# Side-chain replacements in a minibinder against a DUF317 protein

The target is a DUF317 domain-containing protein from Halobacteria.

Target sequence: MERHPAVQHASGEPPGQFLRVVALLDPAILGSEADEGTLTIRWYAGETVDADPEFAFHYSESSGFDCGWHHEPNPHVDAWAHYQERPAANDEYVYEAISFSSLQPVPLLWEILDRLEIRLSDH

Starting binder sequence: RRARVRETLELPPVDLPPPRTREERRRYSAYALRPFVRFEYVGPDEEEEGFSPAPRRGEREMRQLLEAIREEYEALVARL

Predicted complex (target, then binder):
């Protein structure tokens, strides 16, 4: 069975472990009516010191809304950097190629949190 | 027990007004942290043999994120 990012979100996590930062948010502050929201961040620096990092900042809330800002290979987008979202738990993901201002973890955090706030304000 | 929480950073809720100027927003990047309640750094289980297909080549970056979050939160609270 071929692994696909969208399929993983429909059934549970695959086996295997990553170093992650998991943040619990209060979505009401972002203008969402959901009760709870979680931001999960994973990071892989690559095989060598010169490799581009692979990372994901994934937001999920109790309403079923789910979105993420990624930098990694993806069969749906002809670029490593992409945004994806699933408006409701039974929907399919929609993908969009994007660009980041930096590939360093701390500047990325601030940029992506700004994007998340904007996206949830349109909710 | 499938994943192990290594560190927890708790951020008590902070009721802040929105920044009034672009300069304040730049100075208060921690405004983006207003909705955050808690950060958990989740590391691999020390006992799980198969827990290493993603090598630990992200731990430094993840710790940098936690340190930056802590510093911004502490700076934000100090202004209250």
């Amino acid at each position: 069975m071929e692994r696909h990012p969208a399929v993983q979100h429909a059934s549970g996590e695959p086996p295997g472990q990553f170093l992650r930062v998991v943040a619990l948010l209060d979505p009401a502050i972002l203008g969402s009516e959901a009760d709870e929201g979680t931001l999960t961040i994973r990071w892989y620096a690559g095989e060598t010191v010169d490799a581009d990092p692979e990372f994901a900042f994934h937001y999920s809330e109790s309403s079923g809304f789910d979105c993420g800002w990624h930098h990694e290979p993806n069969p749906h987008v002809d670029a490593w950097a992409h945004y994806q979202e699933r408006p409701a738990a039974n929907d399919e993901y929609v993908y969009e190629a994007i660009s980041f201002s930096s590939l360093q973890p701390v500047p990325l955090l601030w940029e992506i949190l700004d994007r998340l706030e904007i996206r949830l304000s349109d909710h | 027990r499938r994943a192990r929480v290594r560190e927890t950073l708790e951020l008590p809720p902070v009721d802040l007004p929105p920044p009034r100027t672009r300069e304040e927003r730049r100075r208060y990047s921690a405004y983006a942290l207003r909705p955050f309640v808690r950060f958990e750094y989740v590391g691999p289980d020390e006992e799980e043999e198969g827990f290493s297909p993603a090598p630990r080549r992200g731990e430094r970056e993840m710790r940098q994120l936690l340190e930056a979050i802590r510093e911004e939160y502490e700076a934000l609270v100090a202004r209250l």

Every structure and outcome here is predicted, and none rests on a binding measurement.

## Round 1: Ala32Tyr

Ala32, in the binder's first helix, rests against target Leu113. With tyrosine there, the design ranks worse than the start, which remains the running best. The variant cannot be placed reliably on the target, so its contacts are unknown. The ring may be too large for a space that suits a methyl group.

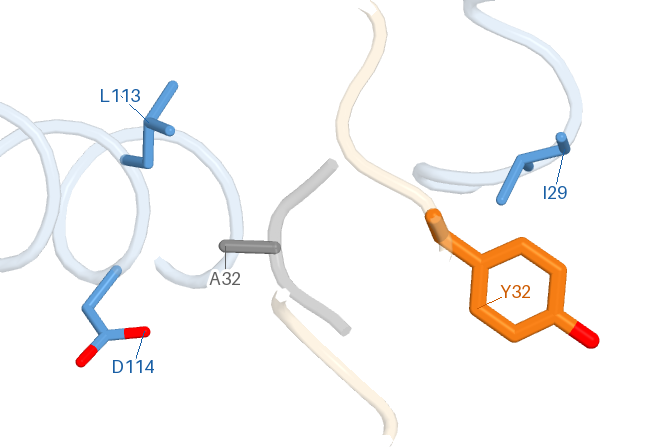
Ala32Tyr laid onto the earlier pose near target Ile29, Leu113 and Asp114, with the old side chain gray, the new one orange and target residues blue. The close-ups each come from a single predicted structure, whose polar contacts are dashed; the text goes by what most predictions agree on, which may be fewer bonds.

## Round 2: Arg57Ala and Glu61Leu

Both positions lie in the binder's second helix. Arg57 lies along target Tyr44, Ala45 and Gly46 and hydrogen-bonds to that loop's backbone, while Glu61 touches target Trp43 and Pro105. The pair comes out behind in the prediction and is dropped. No dependable binding arrangement emerges, and either replacement could be responsible.

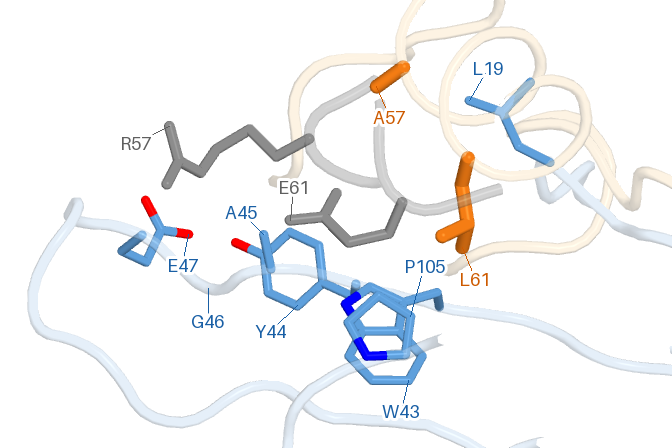
Arg57Ala and Glu61Leu laid onto the earlier pose, near target Trp43, Tyr44, Gly46 and Pro105.

## Round 3: Ser29Arg and Pro55Leu

Ser29, in the first helix, touches target Trp110, while Pro55, in the second, has no lasting contact. The variant is predicted to bind far more tightly and becomes the running best.

Arg29 stays against Trp110 and adds a salt bridge to target Asp114, and Leu55 meets target Gln17 and Phe18. The binder shifts, its Phe39 leaving target Val21 and Ala23. Charge pairing and added nonpolar contact may both contribute, but their shares cannot be separated.

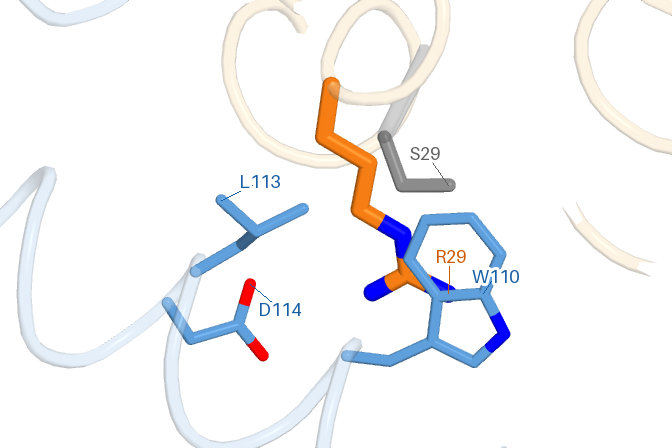
Ser29Arg near target Trp110, Leu113 and Asp114, with the old binder laid onto the new pose.

## Round 4: Arg57Thr

Binder Arg57 now hydrogen-bonds to the backbone of target Gly46 and Thr48 and leans on Thr48 and Val49. Threonine ranks far worse, so arginine stays. The binder moves, Thr57 touches target Phe18 instead, and binder Glu61 loses its hydrogen bond to target Trp43. Threonine is probably too short to reach the loop.

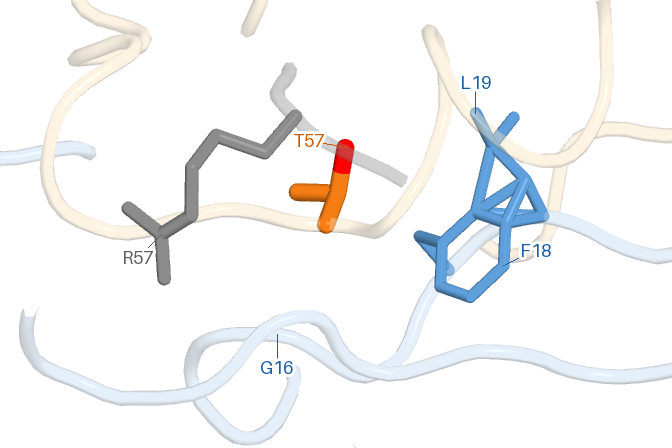
Arg57Thr near target Gly16, Phe18 and Leu19, with the old binder laid onto the new pose.

## Round 5: Leu65Ile

Leu65, in the second helix, sits against target Pro105, Val106 and Leu109. Isoleucine is expected to help and is carried forward. It touches target Ile41 and Pro105, and binder Arg57 gains a hydrogen bond to the backbone of target Glu47. Since the two side chains are isomers, shape probably matters more here than size.

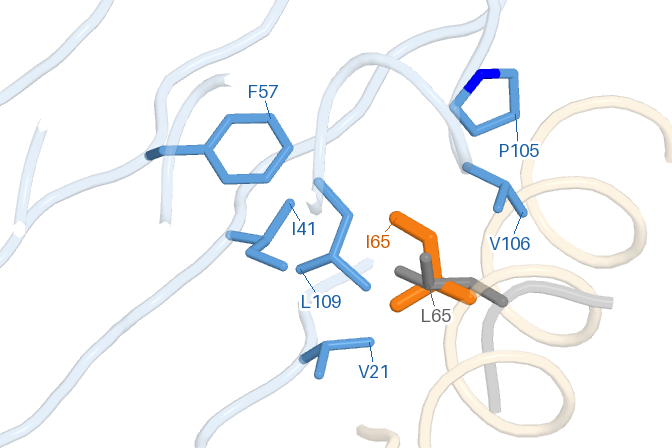
Leu65Ile among target Ile41, Pro105, Val106 and Leu109.

## Round 6: Arg57Ala

Binder Arg57 holds the backbone of target Gly46, Glu47 and Thr48 through hydrogen bonds. With alanine as the only replacement, the design is predicted to bind far more weakly and is set aside. Ala57 finds no steady partner, and the binder shifts. Like threonine, alanine lacks the long reach and guanidinium donors that appear to anchor the binder to this loop.

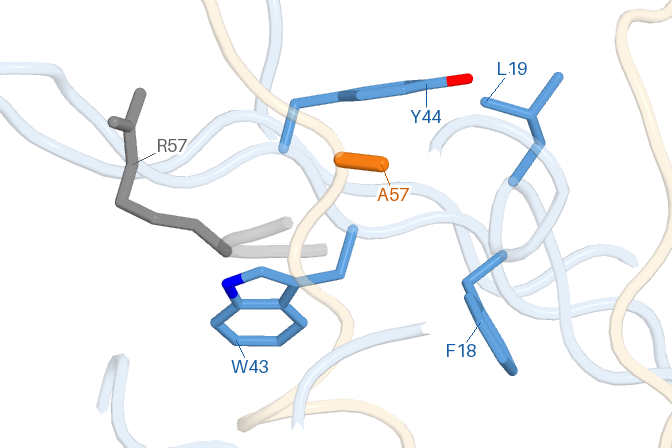
Arg57Ala near target Phe18, Leu19, Trp43 and Tyr44, with the old binder laid onto the new pose.

## Round 7: Gly43Asn

Gly43, in the binder's interface strand, only grazes target Gly16 and Gln17. Asparagine ranks worse, and glycine remains. Asn43 settles against Gln17, while binder Arg57 loses its hydrogen bond to target Glu47. The local contacts do not explain the result, though glycine's backbone freedom may matter.

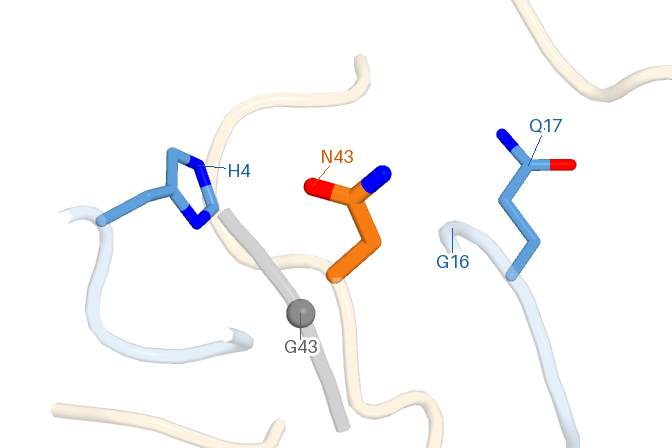
Gly43Asn beside target His4, Gly16 and Gln17.

## Round 8: Arg34Val

Arg34, in the loop before that strand, brushes target Leu24, Leu25 and Asp26. Valine is expected to hurt and is not kept. It makes only glancing contact with Leu24, and binder Val42 parts from target Arg20. A positive charge near the acidic Asp26 may be useful even without a steady salt bridge.

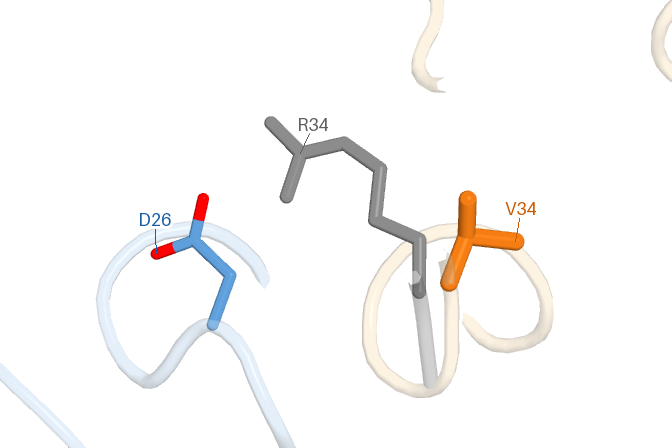
Arg34Val beside target Asp26.

## Round 9: Arg60Ala

Arg60, in the second helix, has no persistent contact with the target. Alanine ranks about the same, leaving the running best unchanged. Ala60 has no partner either, which suggests that this position contributes little to recognition.

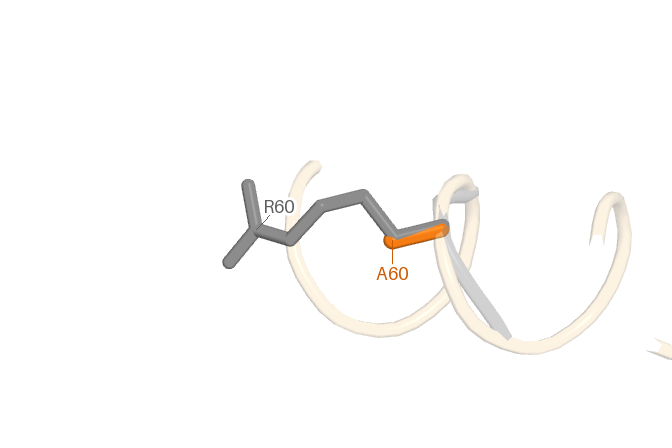
Arg60Ala, with no target residue close enough to be drawn.

## Round 10: Arg25Trp

Arg25, in the first helix, lies against target Ile29 and Leu30 and forms a salt bridge with target Glu117. Tryptophan comes out about level in the prediction, and arginine is retained. Trp25 keeps these neighbours, reaches target Leu113 and hydrogen-bonds to target Asp114. These additions plausibly offset the lost salt bridge.

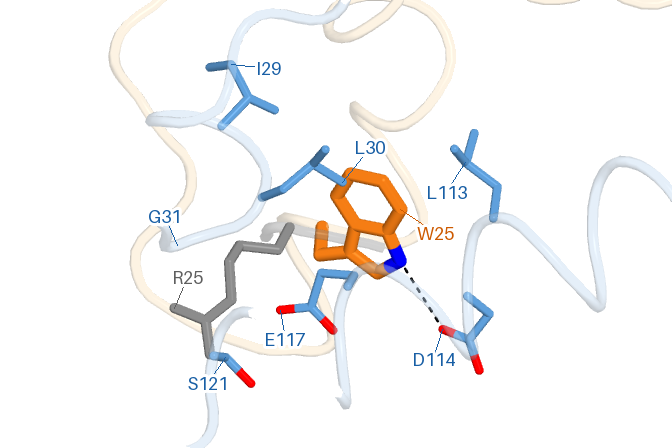
Arg25Trp among target Ile29, Leu30, Leu113, Asp114 and Glu117.

## Round 11: Phe39Leu

Phe39, in the interface strand, touches target Leu19. The leucine variant is predicted to bind more tightly and becomes the running best. Leucine keeps the same partner. Elsewhere, binder Arg1 hydrogen-bonds to the backbone of target Gly16, and binder Leu33 and Arg34 meet target Leu25 and Asp26, respectively. The smaller side chain may let the surrounding interface settle more comfortably.

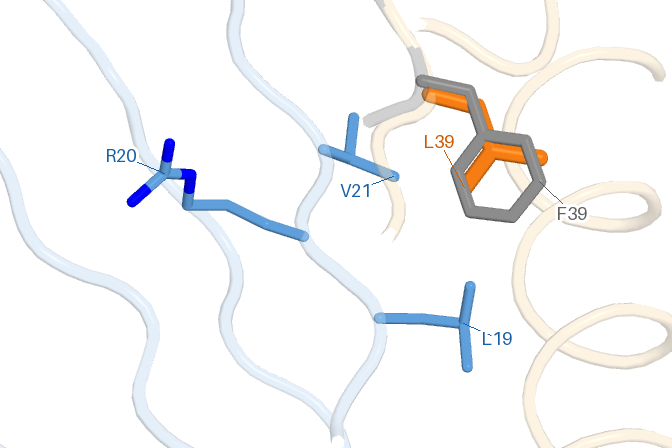
Phe39Leu beside target Leu19, Arg20 and Val21.

## Round 12: Val42Ser

Val42, in the same strand, pairs its backbone with target Phe18 and touches both that residue and target Arg20. Serine ranks about equally and is not adopted. It keeps the backbone pairing, loses the Arg20 contact and hydrogen-bonds to the backbone of target Gly16. The main chain seems to matter more here than the side chain.

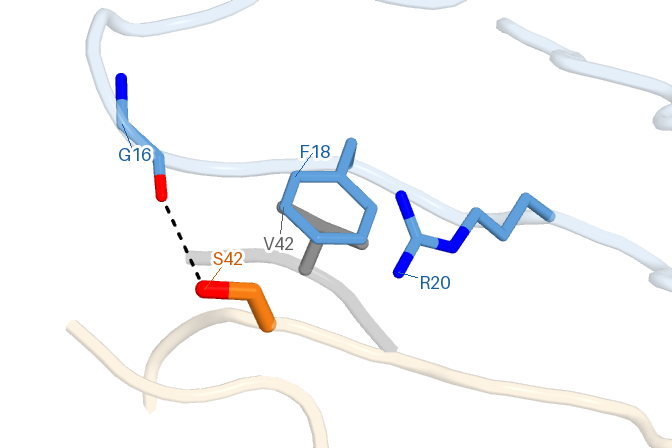
Val42Ser beside target Gly16, Phe18 and Arg20.

## Round 13: Arg25Met

Binder Arg25 still pairs with target Glu117 and covers target Ile29 and Leu30. Methionine comes out behind in the prediction, so arginine stays. Met25 touches Leu30 and Glu117 but gives up Ile29 and the salt bridge. Unlike tryptophan, it brings no broad ring or hydrogen-bond donor in exchange, which may explain the difference.

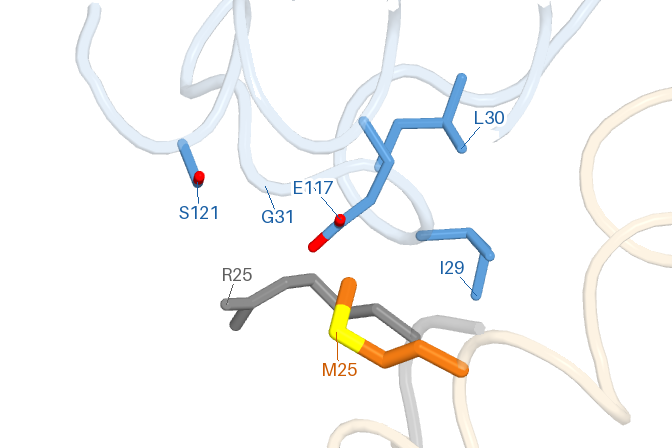
Arg25Met near target Ile29, Leu30, Glu117 and Ser121.

## Round 14: Glu59Leu

Glu59, in the second helix, rests on target Leu19. Leucine is expected to make little difference, and the running best stands. Leu59 touches the same residue, now joined by binder Met62, while binder Arg1 and Arg34 lose contacts. Extra hydrophobicity here apparently brings no net benefit.

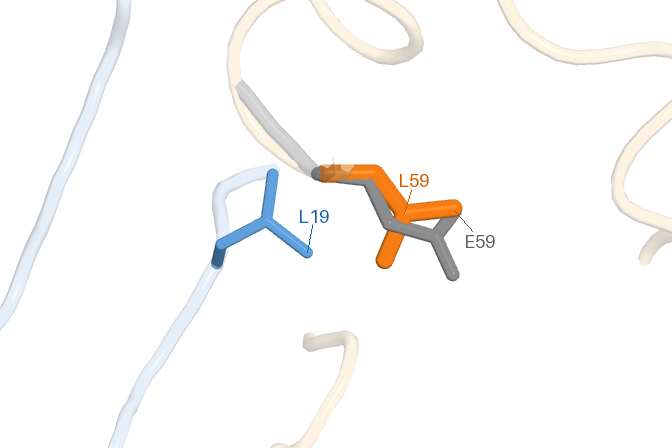
Glu59Leu beside target Leu19.

## Round 15: Arg29Gly

Binder Arg29 lies against target Trp110, though its earlier salt bridge is absent from the current model. Glycine ranks worse and is dropped. Gly29 only skims target Leu30 and Leu113, and binder Arg22 loses its salt bridge to target Glu117. Removing the side chain probably costs packing and may also loosen the helix.

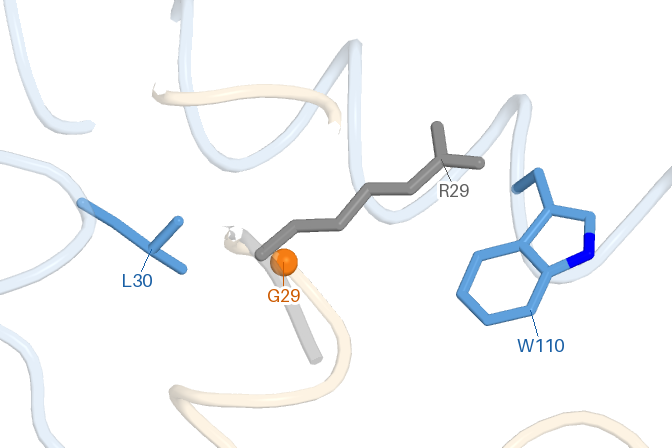
Arg29Gly near target Leu30 and Trp110.

## Round 16: Ile65Met

In the running best, binder Ile65 touches target Pro105 and Leu109. The methionine variant is predicted to bind about as tightly, and isoleucine remains. Met65 keeps both partners and extends to target Ile41, Trp43 and Phe57. The cost of ordering a flexible side chain may cancel the benefit of wider contact.

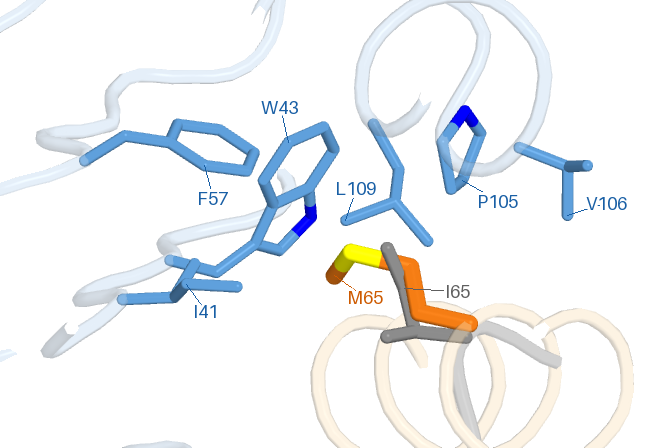
Ile65Met among target Ile41, Trp43, Phe57, Pro105 and Leu109.

## The final design

The overall best carries Ser29Arg, Phe39Leu, Pro55Leu and Leu65Ile. It ranks far better than the start, and its interface is predicted with confidence.

Final sequence: RRARVRETLELPPVDLPPPRTREERRRYRAYALRPFVRLEYVGPDEEEEGFSPALRRGEREMRQILEAIREEYEALVARL

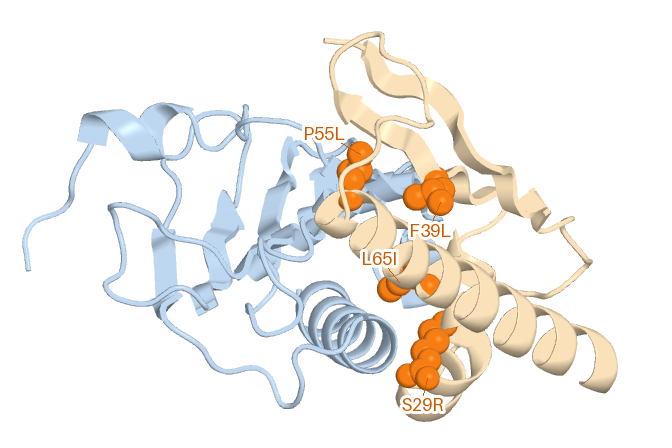
The whole final complex, with the target pale blue, the binder pale orange and side chains that differ from the start as orange spheres.

## What this target wants from a binder

The predictions most clearly favor arginine at binder position 57, hydrogen-bonding to the target backbone at Gly46 and Thr48. Along the same helix, they favor a nonpolar face, with Met62, Ile65, Leu66 and Ile69 covering target Val21, Trp43, Pro105 and Leu109. Isoleucine outranks leucine at 65, and methionine does about as well as isoleucine. Leu55 is favored together with Arg29, though its own share is untested.

In the modelled strand, binder positions 38, 40 and 42 pair their backbones with target Val22, Arg20 and Phe18. Leucine is preferred to phenylalanine at 39, and 42 accepts valine or serine. In the first helix, the predictions favor arginine at 29 against target Trp110, and at 25 a large side chain that combines packing with a polar bond, either arginine or tryptophan.

The replacements to avoid, as predicted, are above all short side chains at 57, followed by tyrosine at 32, methionine at 25, glycine at 29, valine at 34 and asparagine at 43.